# Shaping a nanobody against a bacterial Hpt domain

The target, an Hpt domain-containing protein from Thalassospira lucentensis (possibly one domain of it): MGLLDRSRFDEMSSALGKDQFAMLIELLPASYQEERAKILKAIEDKDHETFHRAAHTIKGMAGNMAAEDLAEYARSLETYDGAFDEEVHASIAELDRLNEQTVAAMHAALRG

The starting nanobody: QVQLQESGGGLVQAGGSLRLSCTYSGQTSSIKQLGWFRQAPGKERETVATIIYTDDRTQYADAVKGRFTISRDNAKDTVYLEMNSLKPEDTAVYYCASIGLTDRGQFEFNWGQGTQVTVSS

Folding the sequences together gives this model.
């Protein structure tokens, strides 16, 4: 698995068209922040259902963009049933890092 | 599904101005981004301007920066393209488009039918 499956990424860019795919990449940081806010609220409220649904959405977004590492990490959170303690906050920090790296990789890949 | 309807196209002299409107309806709660695209005869369709639905951040093609403005009216479910200092090169069919995101993380693209803008020299 890798940060970005370049073969799959390039196939999707061709199928959608570069303009549509670029539009989608511009959307990703905003959409991620919306789901992240739901995750933080879910942790505050001890709401595993909302936590899982937000992680599921991030997994879906990442998967649709060929971002395998981010999707796999989000998948691990999607099934998390443990306590909302410091370990889960460390996991959210890691999710943030992967999202930032993924966005950067997609922009670089789109340029060439 | 989101339905999009453009209006406001027409014939205008170079240097003139025109305002395009696009109303959106249907599953509008899924919309995350709206944009304007254009296609001139014999050319590929190109991005003109985009706006993030939730925070109104905008981006523009280099060819239109400083001349075109994308904006949105939250109350009317309408996105606008204000076009100033029009040039013959801006002649094209202009399309409104949306990107939506389902609660399962799937992206949805929808397109309007297009509106013709013709800029005479």
């Amino acid at each position: 698995m890798g940060l970005l499956d370049r073969s799959r990424f390039d196939e999707m860019s061709s199928a959608l068209g570069k303009d549509q795919f670029a539009m989608l990449i511009e959307l990703l940081p905003a959409s991620y922040q919306e789901e992240r806010a739901k995750i933080l609220k879910a942790i505050e409220d001890k709401d595993h259902e909302t936590f899982h649904r937000a992680a599921h959405t991030i997994k879906g977004m990442a998967g649709n963009m060929a971002a395998e590492d981010l999707a796999e990490y989000a998948r691990s959170l999607e099934t998390y049933d443990g306590a909302f303690d410091e370990e889960v906050h460390a996991s959210i920090a890691e999710l943030d890092r992967l999202n930032e790296q993924t966005v950067a990789a997609m922009h670089a890949a789109l340029r060439g | 599904q989101v339905q999009l309807q453009e209006s406001g196209g027409g014939l205008v002299q170079a240097g003139g101005s025109l305002r395009l409107s696009c109303t959106y309806s249907g599953q509008t709660s899924s919309i995350k981004q709206l944009g304007w695209f254009r296609q001139a005869p014999g050319k590929e369709r190109e991005t003109v301007a985009t706006i993030i639905y939730t925070d109104d951040r905008t981006q523009y093609a280099d060819a239109v920066k400083g001349r075109f403005t994308i904006s949105r009216d939250n109350a009317k479910d309408t996105v606008y393209l204000e076009m100033n200092s029009l040039k013959p090169e801006d002649t094209a069919v202009y399309y409104c488009a949306s990107i939506g995101l389902t609660d399962r993380g799937q992206f949805e693209f929808n397109w309007g039918q297009g509106t013709q803008v013709t800029v005479s020299s």

The site lay on the target's helices. Leu16, Met23, Leu24, Leu27, Met61 and Met65 offered nonpolar surface, while Asp19, Gln20, Glu26, Glu34 and Asn64 were among its polar groups.

All structures and outcomes here were computed rather than measured, with changes in binding reflecting how a structure prediction model scored each interface. Each round was compared with the parent, the best design up to then. Numbering is sequential along each chain and follows no antibody scheme. Residues are the nanobody's unless assigned to the target.

## The polar groups Glu34 and Asn64

Round 1, p.Thr54Ser + p.Gly105Ser, raised predicted affinity and became the parent. The starting design had no reliable pose, but now Ser54 in CDR2 hydrogen-bonded to target Glu34, and Ser105 in CDR3 made a backbone hydrogen bond to target Asn64. Either substitution may have helped settle the loops.

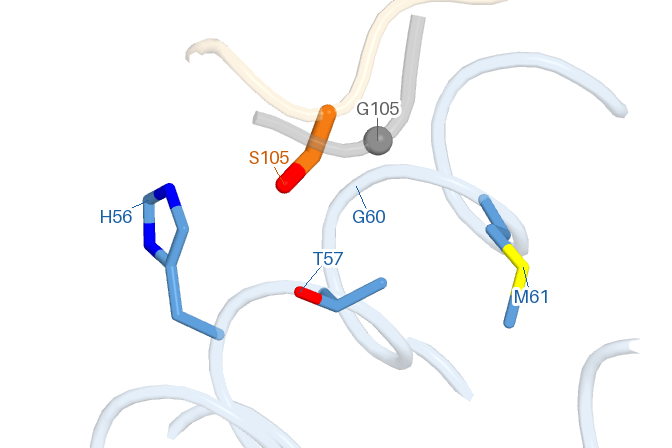
p.Gly105Ser, with the old residue in gray, the new one in orange, and target His56, Thr57, Gly60 and Met61 in blue. In every panel, a dashed line is a polar contact in that particular model; a bond that most other predictions lack is treated as absent in the text.

## CDR3 and the nonpolar patch

Round 2 brought p.Leu101Phe + p.Phe107Gln, which was far inferior by the score. In the parent, Leu101 rested on target Met61, and Phe107 lay against target Leu24, Leu27, Met61, Asn64 and Met65. The variant could not be placed with confidence. A polar amide probably suited that oily patch poorly, and a ring at 101 may have crowded it.

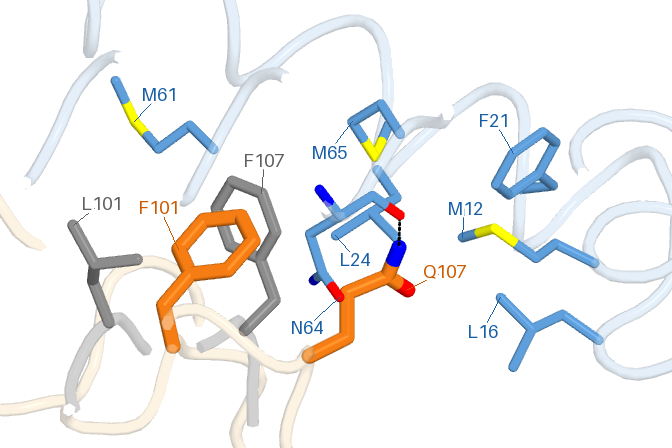
p.Leu101Phe + p.Phe107Gln near target Leu16, Leu24, Met61, Asn64 and Met65.

With p.Ile99Leu + p.Phe109Leu in round 3, predicted affinity was much lower. Ile99 had touched target Met23, Leu24 and Leu27, and Phe109 target Leu16 and Leu24. No dependable pose remained even though both replacements were hydrophobic, suggesting that shape mattered too.

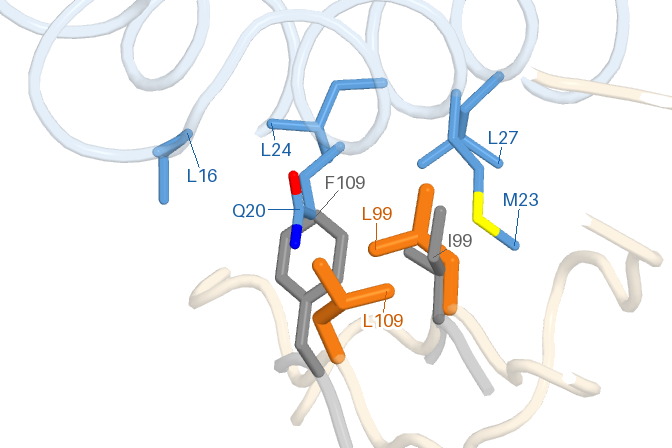
p.Ile99Leu + p.Phe109Leu beside target Leu16, Met23, Leu24 and Leu27.

Round 4, p.Leu101Arg + p.Gln106Leu, was inferior by the score. It put a charge where Leu101 had met target Met61 and removed the Gln106 amide that hydrogen-bonded to target Asn64. Either mismatch could explain why the pose became uncertain.

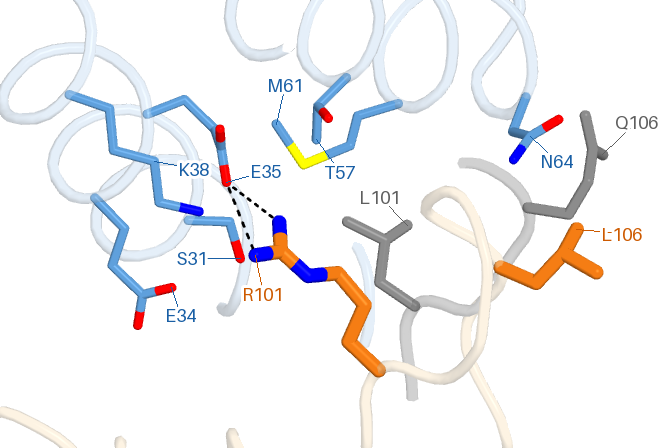
p.Leu101Arg + p.Gln106Leu with target residues including Glu34, Thr57, Met61 and Asn64.

## Along the helix bearing Met23 and Glu26

In round 5, p.Gln59Leu + p.Arg104Phe left predicted affinity about the same and was not kept. Leu59 leaned on target Glu26, which Gln59 had only grazed, and Ser54 gained packing against target Glu34. Neither residue at 104 held a contact. More touching surface did not automatically help.

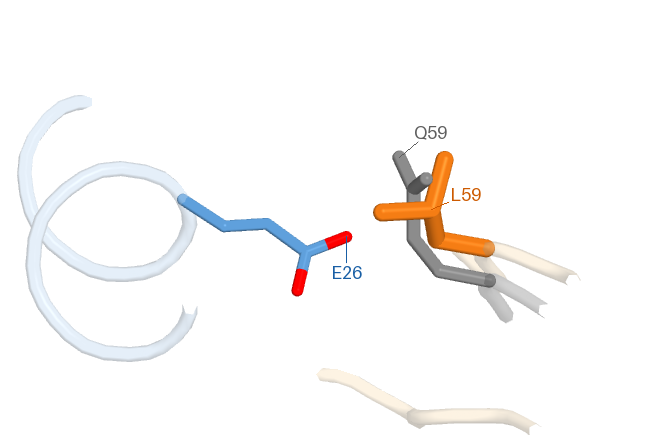
p.Gln59Leu next to target Glu26.

The pair in round 6, p.Gln33Ile + p.Phe107Leu, was far inferior by the score. Gln33 in CDR1 had lain against target Met23 and Leu27, while Phe107 spanned the nonpolar patch. The variant lacked a trustworthy pose. Leucine may have filled the ring's space poorly, though Ile33 could also have contributed.

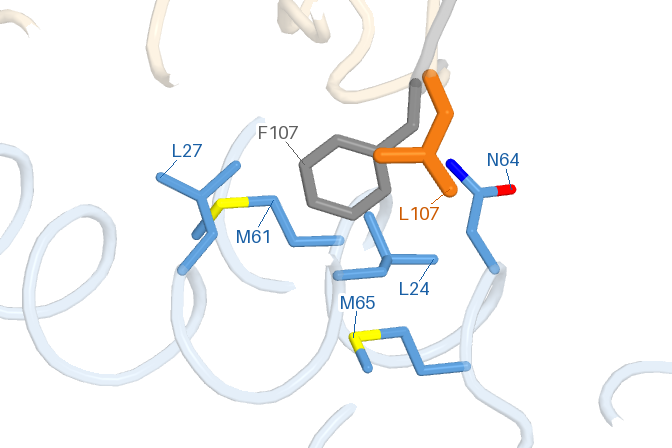
p.Phe107Leu laid onto the parent's pose, with target Leu24, Leu27, Met61, Asn64 and Met65.

Round 7, p.Leu34Phe + p.Phe107Tyr, was roughly level by the score, so the parent stayed. Residue 34 brushed target Met23 before and after. Tyr107 held on to target Leu24, Leu27 and Met61 but gave up Asn64 and Met65. Retaining an aromatic ring apparently preserved enough of the fit.

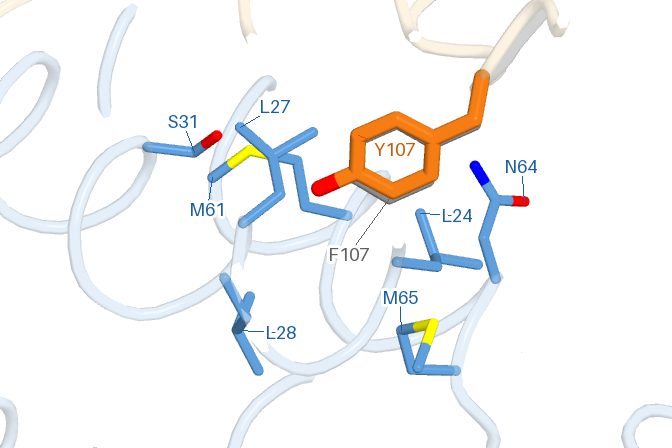
p.Phe107Tyr among target Leu24, Leu27, Met61, Asn64 and Met65.

Round 8 introduced p.Leu34Met + p.Ile99Val, and predicted affinity was much higher, making this the parent. Met34 still only skimmed target Met23. Val99 kept target Met23 and Leu27 but no longer reached Leu24. The smaller branched side chain may have let CDR3 sit more comfortably, but the contacts did not explain so large a gain.

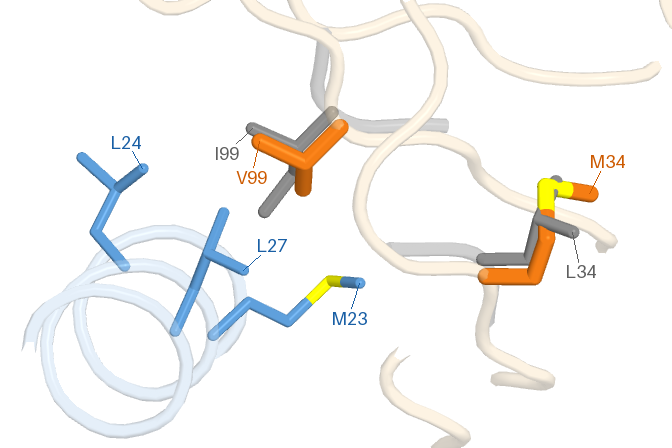
p.Leu34Met + p.Ile99Val facing target Met23, Leu24 and Leu27.

## Charges and rings across the site

For p.Lys32Tyr + p.Phe109Tyr in round 9, predicted affinity was far lower. Lys32 had touched target Leu27 and formed a salt bridge with target Glu34, while Phe109 nestled against target Leu16, Gln20, Met23 and Leu24. No reliable pose emerged. Losing the charge pair and pushing a hydroxyl into mostly nonpolar surroundings were both plausible costs.

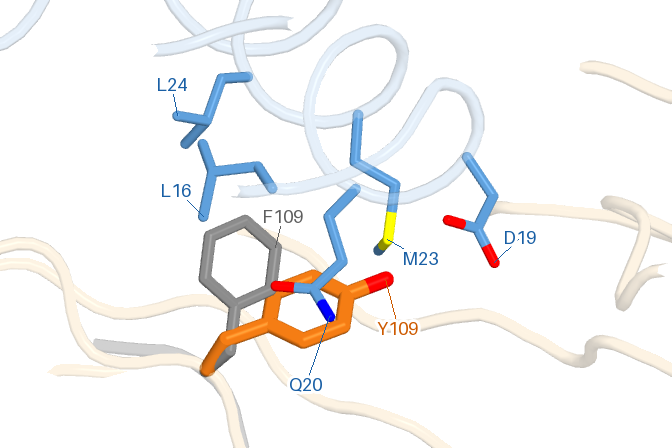
p.Phe109Tyr overlaid on the parent's pose, near target Leu16, Gln20, Met23 and Leu24.

Round 10, p.Phe107Asp + p.Phe109Met, was far inferior by the score. The two rings had together covered much of the nonpolar patch, both touching target Leu24, and without them the nanobody's placement was uncertain. Burying a carboxylate among leucines and methionines is costly, so Asp107 was a likely contributor.

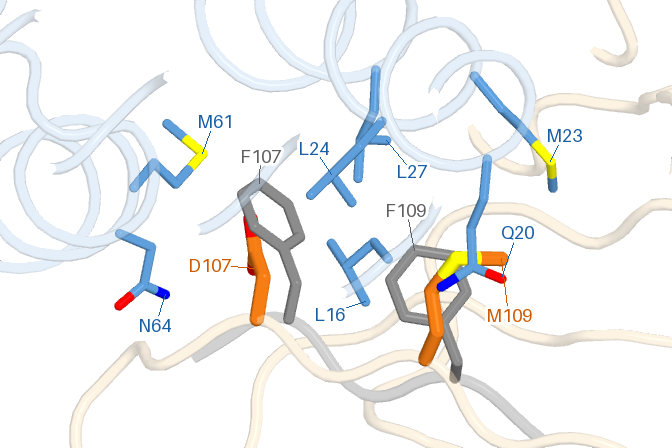
p.Phe107Asp + p.Phe109Met with target Leu16, Met23, Leu24, Leu27 and Met61.

Round 11's p.Tyr53Phe + p.Asp55Asn was superior by the score and was carried forward. Neither CDR2 position had held a steady contact, and afterwards only Asn55 grazed target Ala30. Shedding a hydroxyl and a negative charge may have helped near an acidic helix, but the contacts gave no clear reason.

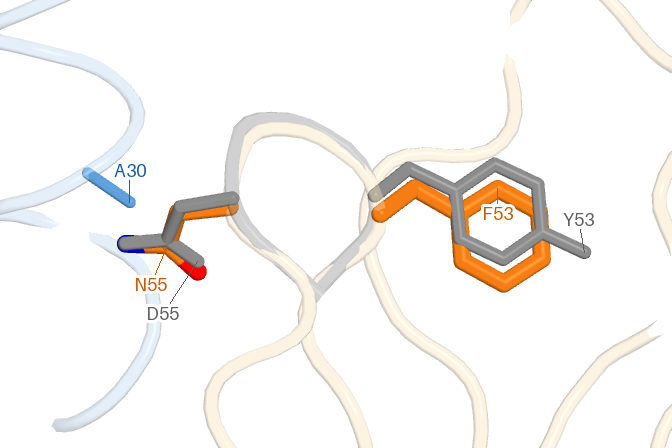
p.Tyr53Phe + p.Asp55Asn with target Ala30.

## The middle of CDR3

In round 12, p.Gln106Thr + p.Phe107Ser gave much lower predicted affinity. Residue 106 stayed in glancing contact with target Asn64. Ser107 hydrogen-bonded to that asparagine, but the ring's packing against target Leu24, Met61, Asn64 and Met65 was gone. The new bond seemed a poor exchange for that buried surface.

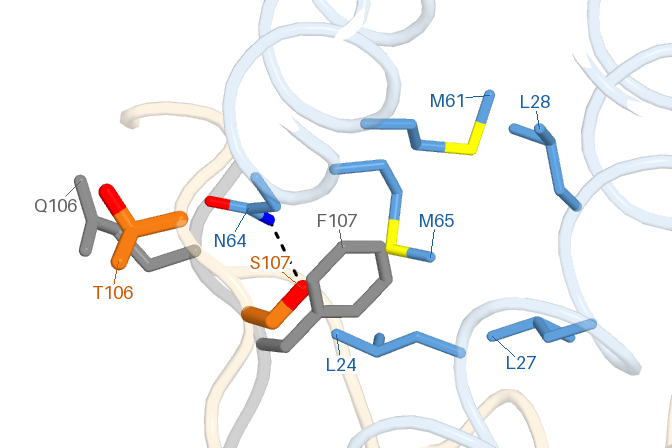
p.Gln106Thr + p.Phe107Ser beside target Leu24, Met61, Asn64 and Met65.

Round 13 tried p.Gly100Ile + p.Arg104Ser, which had higher predicted affinity and became the parent. Neither position steadily touched the target, before or after. Elsewhere, framework Phe37 gained packing on target Gln20, and Thr47 formed backbone and side-chain hydrogen bonds to target Asp19, while Ser105 lost its bond to target Asn64. The effect looked indirect, perhaps through a change in loop shape.

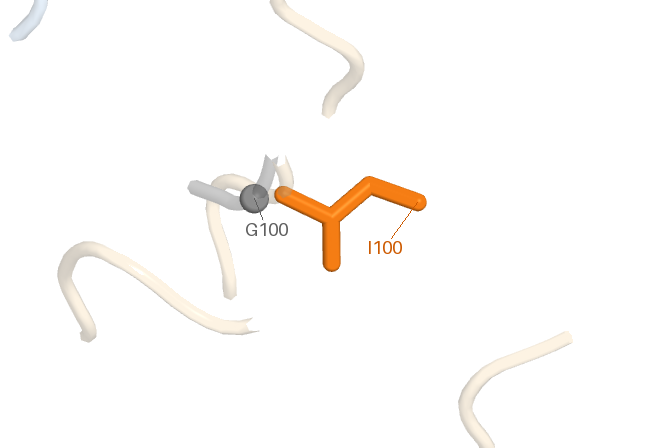
p.Gly100Ile, with no target residue near enough to draw.

Round 14, p.Ser105Phe + p.Gln106Ala, was superior by the score and was kept. Ser105 had touched target Gly60 and shared a backbone hydrogen bond with target Met61. Phe105 spread over target His56, Thr57, Gly60 and Met61, with a backbone bond to Asn64. Glycine leaves an open spot on a helix, which probably suited the ring.

Ala106 gave up glutamine's hydrogen bond and most of its contact with target Asn64. A backbone bond to that residue appeared at Ser104 and disappeared at Phe107. Target Met23 also lost its hydrogen bond from Gln33 and its packing with Val99.

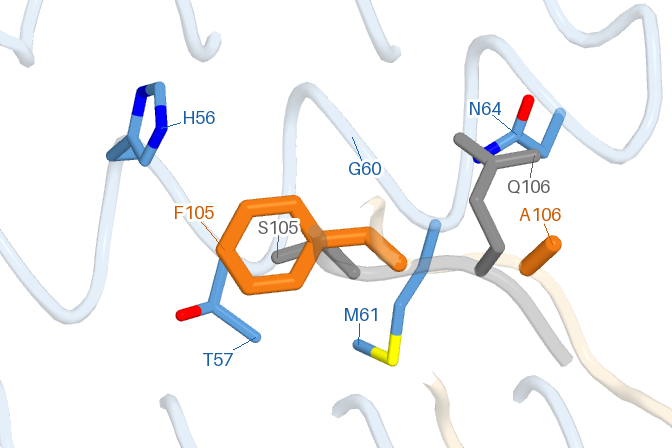
p.Ser105Phe + p.Gln106Ala against target His56, Thr57, Gly60, Met61 and Asn64.

## Around Met61 and Leu24

With p.Arg57Ser + p.Leu101Val, round 15 was far inferior by the score. Ser57 lost arginine's faint contact with target Glu26, while Val101 still reached target Met61. Gln33 and Val99 regained their interactions with target Met23, but Val99 left target Leu27, and the salt bridge from Lys32 to target Glu34 broke. That wider shift may have been the cost.

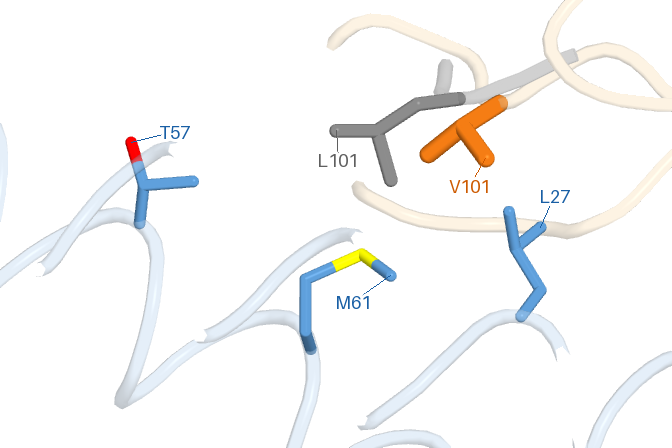
p.Leu101Val near target Leu27, Thr57 and Met61.

Round 16, p.Ala106Ile + p.Phe109Leu, lowered predicted affinity. Ile106 packed more fully against target Asn64, but Leu109 kept only target Gln20, losing Leu16, Met23 and Leu24. Contacts gained by Gln33 and Val99 with target Met23, and by Phe37 with target Asp19, apparently could not make up for the ring.

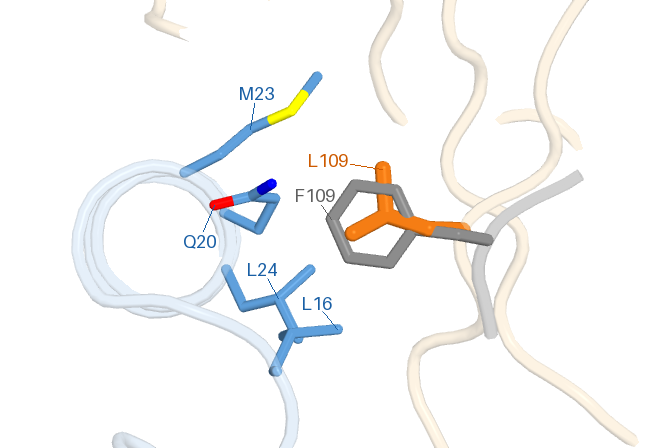
p.Phe109Leu with target Leu16, Gln20, Met23 and Leu24.

In round 17, p.Phe105Asp + p.Phe107Leu was far inferior by the score. Asp105 kept the backbone bond to target Asn64 but none of the ring's packing. Leu107 still met target Leu24, Leu27 and Met61, trading Met65 for Asn64. Elsewhere, Leu101 left target Met61, and target Glu34 lost both the Lys32 salt bridge and Ser54's packing. These losses seemingly outweighed Gln33's restored bond to target Met23 and Ile52's new contact with target Glu26.

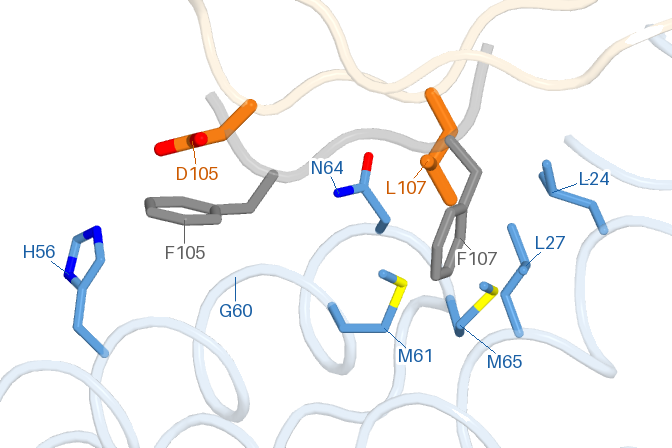
p.Phe105Asp + p.Phe107Leu among target Leu24, Leu27, His56, Gly60, Met61 and Asn64.

## The whole interface

The best design came from round 14. It had a confidently modelled interface and far higher predicted affinity than the start, and it carried p.Leu34Met + p.Tyr53Phe + p.Thr54Ser + p.Asp55Asn + p.Ile99Val + p.Gly100Ile + p.Arg104Ser + p.Gly105Phe + p.Gln106Ala.

Its sequence: QVQLQESGGGLVQAGGSLRLSCTYSGQTSSIKQMGWFRQAPGKERETVATIIFSNDRTQYADAVKGRFTISRDNAKDTVYLEMNSLKPEDTAVYYCASVILTDSFAFEFNWGQGTQVTVSS

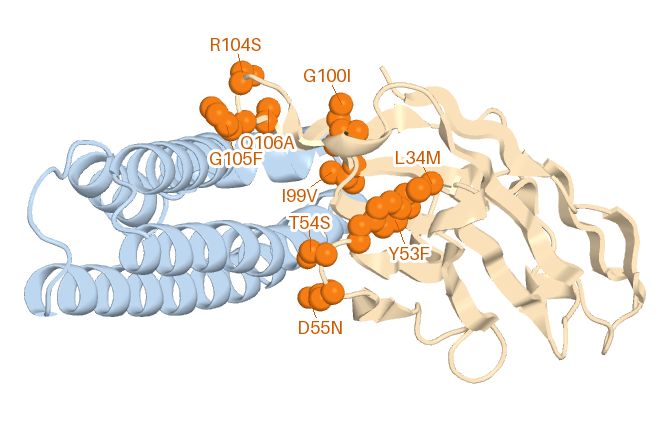
The final complex, with the target in pale blue, the nanobody in pale orange, and side chains that differ from the start as orange spheres.

## What this target wants

Substitutions always came in pairs, so preferences at single positions are inferences. The predictions favor an aromatic CDR3: Phe105 over target Gly60 and its neighbours, Phe107 across target Leu24, Leu27, Met61 and Met65, and Phe109 against target Leu16, Gln20, Met23 and Leu24. Tyrosine appeared tolerable at 107. Compact Val99, which arrived with Met34, and Leu101 completed the nonpolar core.

Around that core, the predictions favor a positive Lys32 facing target Glu34, Gln33 along target Met23 and Leu27, and backbone hydrogen bonds from CDR3 to target Asn64, with alanine sufficient at 106. Framework Phe37 and Thr47 extended the interface to target Gln20 and Asp19.

They argue against nonaromatic residues at 107, aspartate at 105, and replacing Leu101 or Phe109. Every variant with one of those changes had lower predicted affinity, even when the new side chain was also hydrophobic.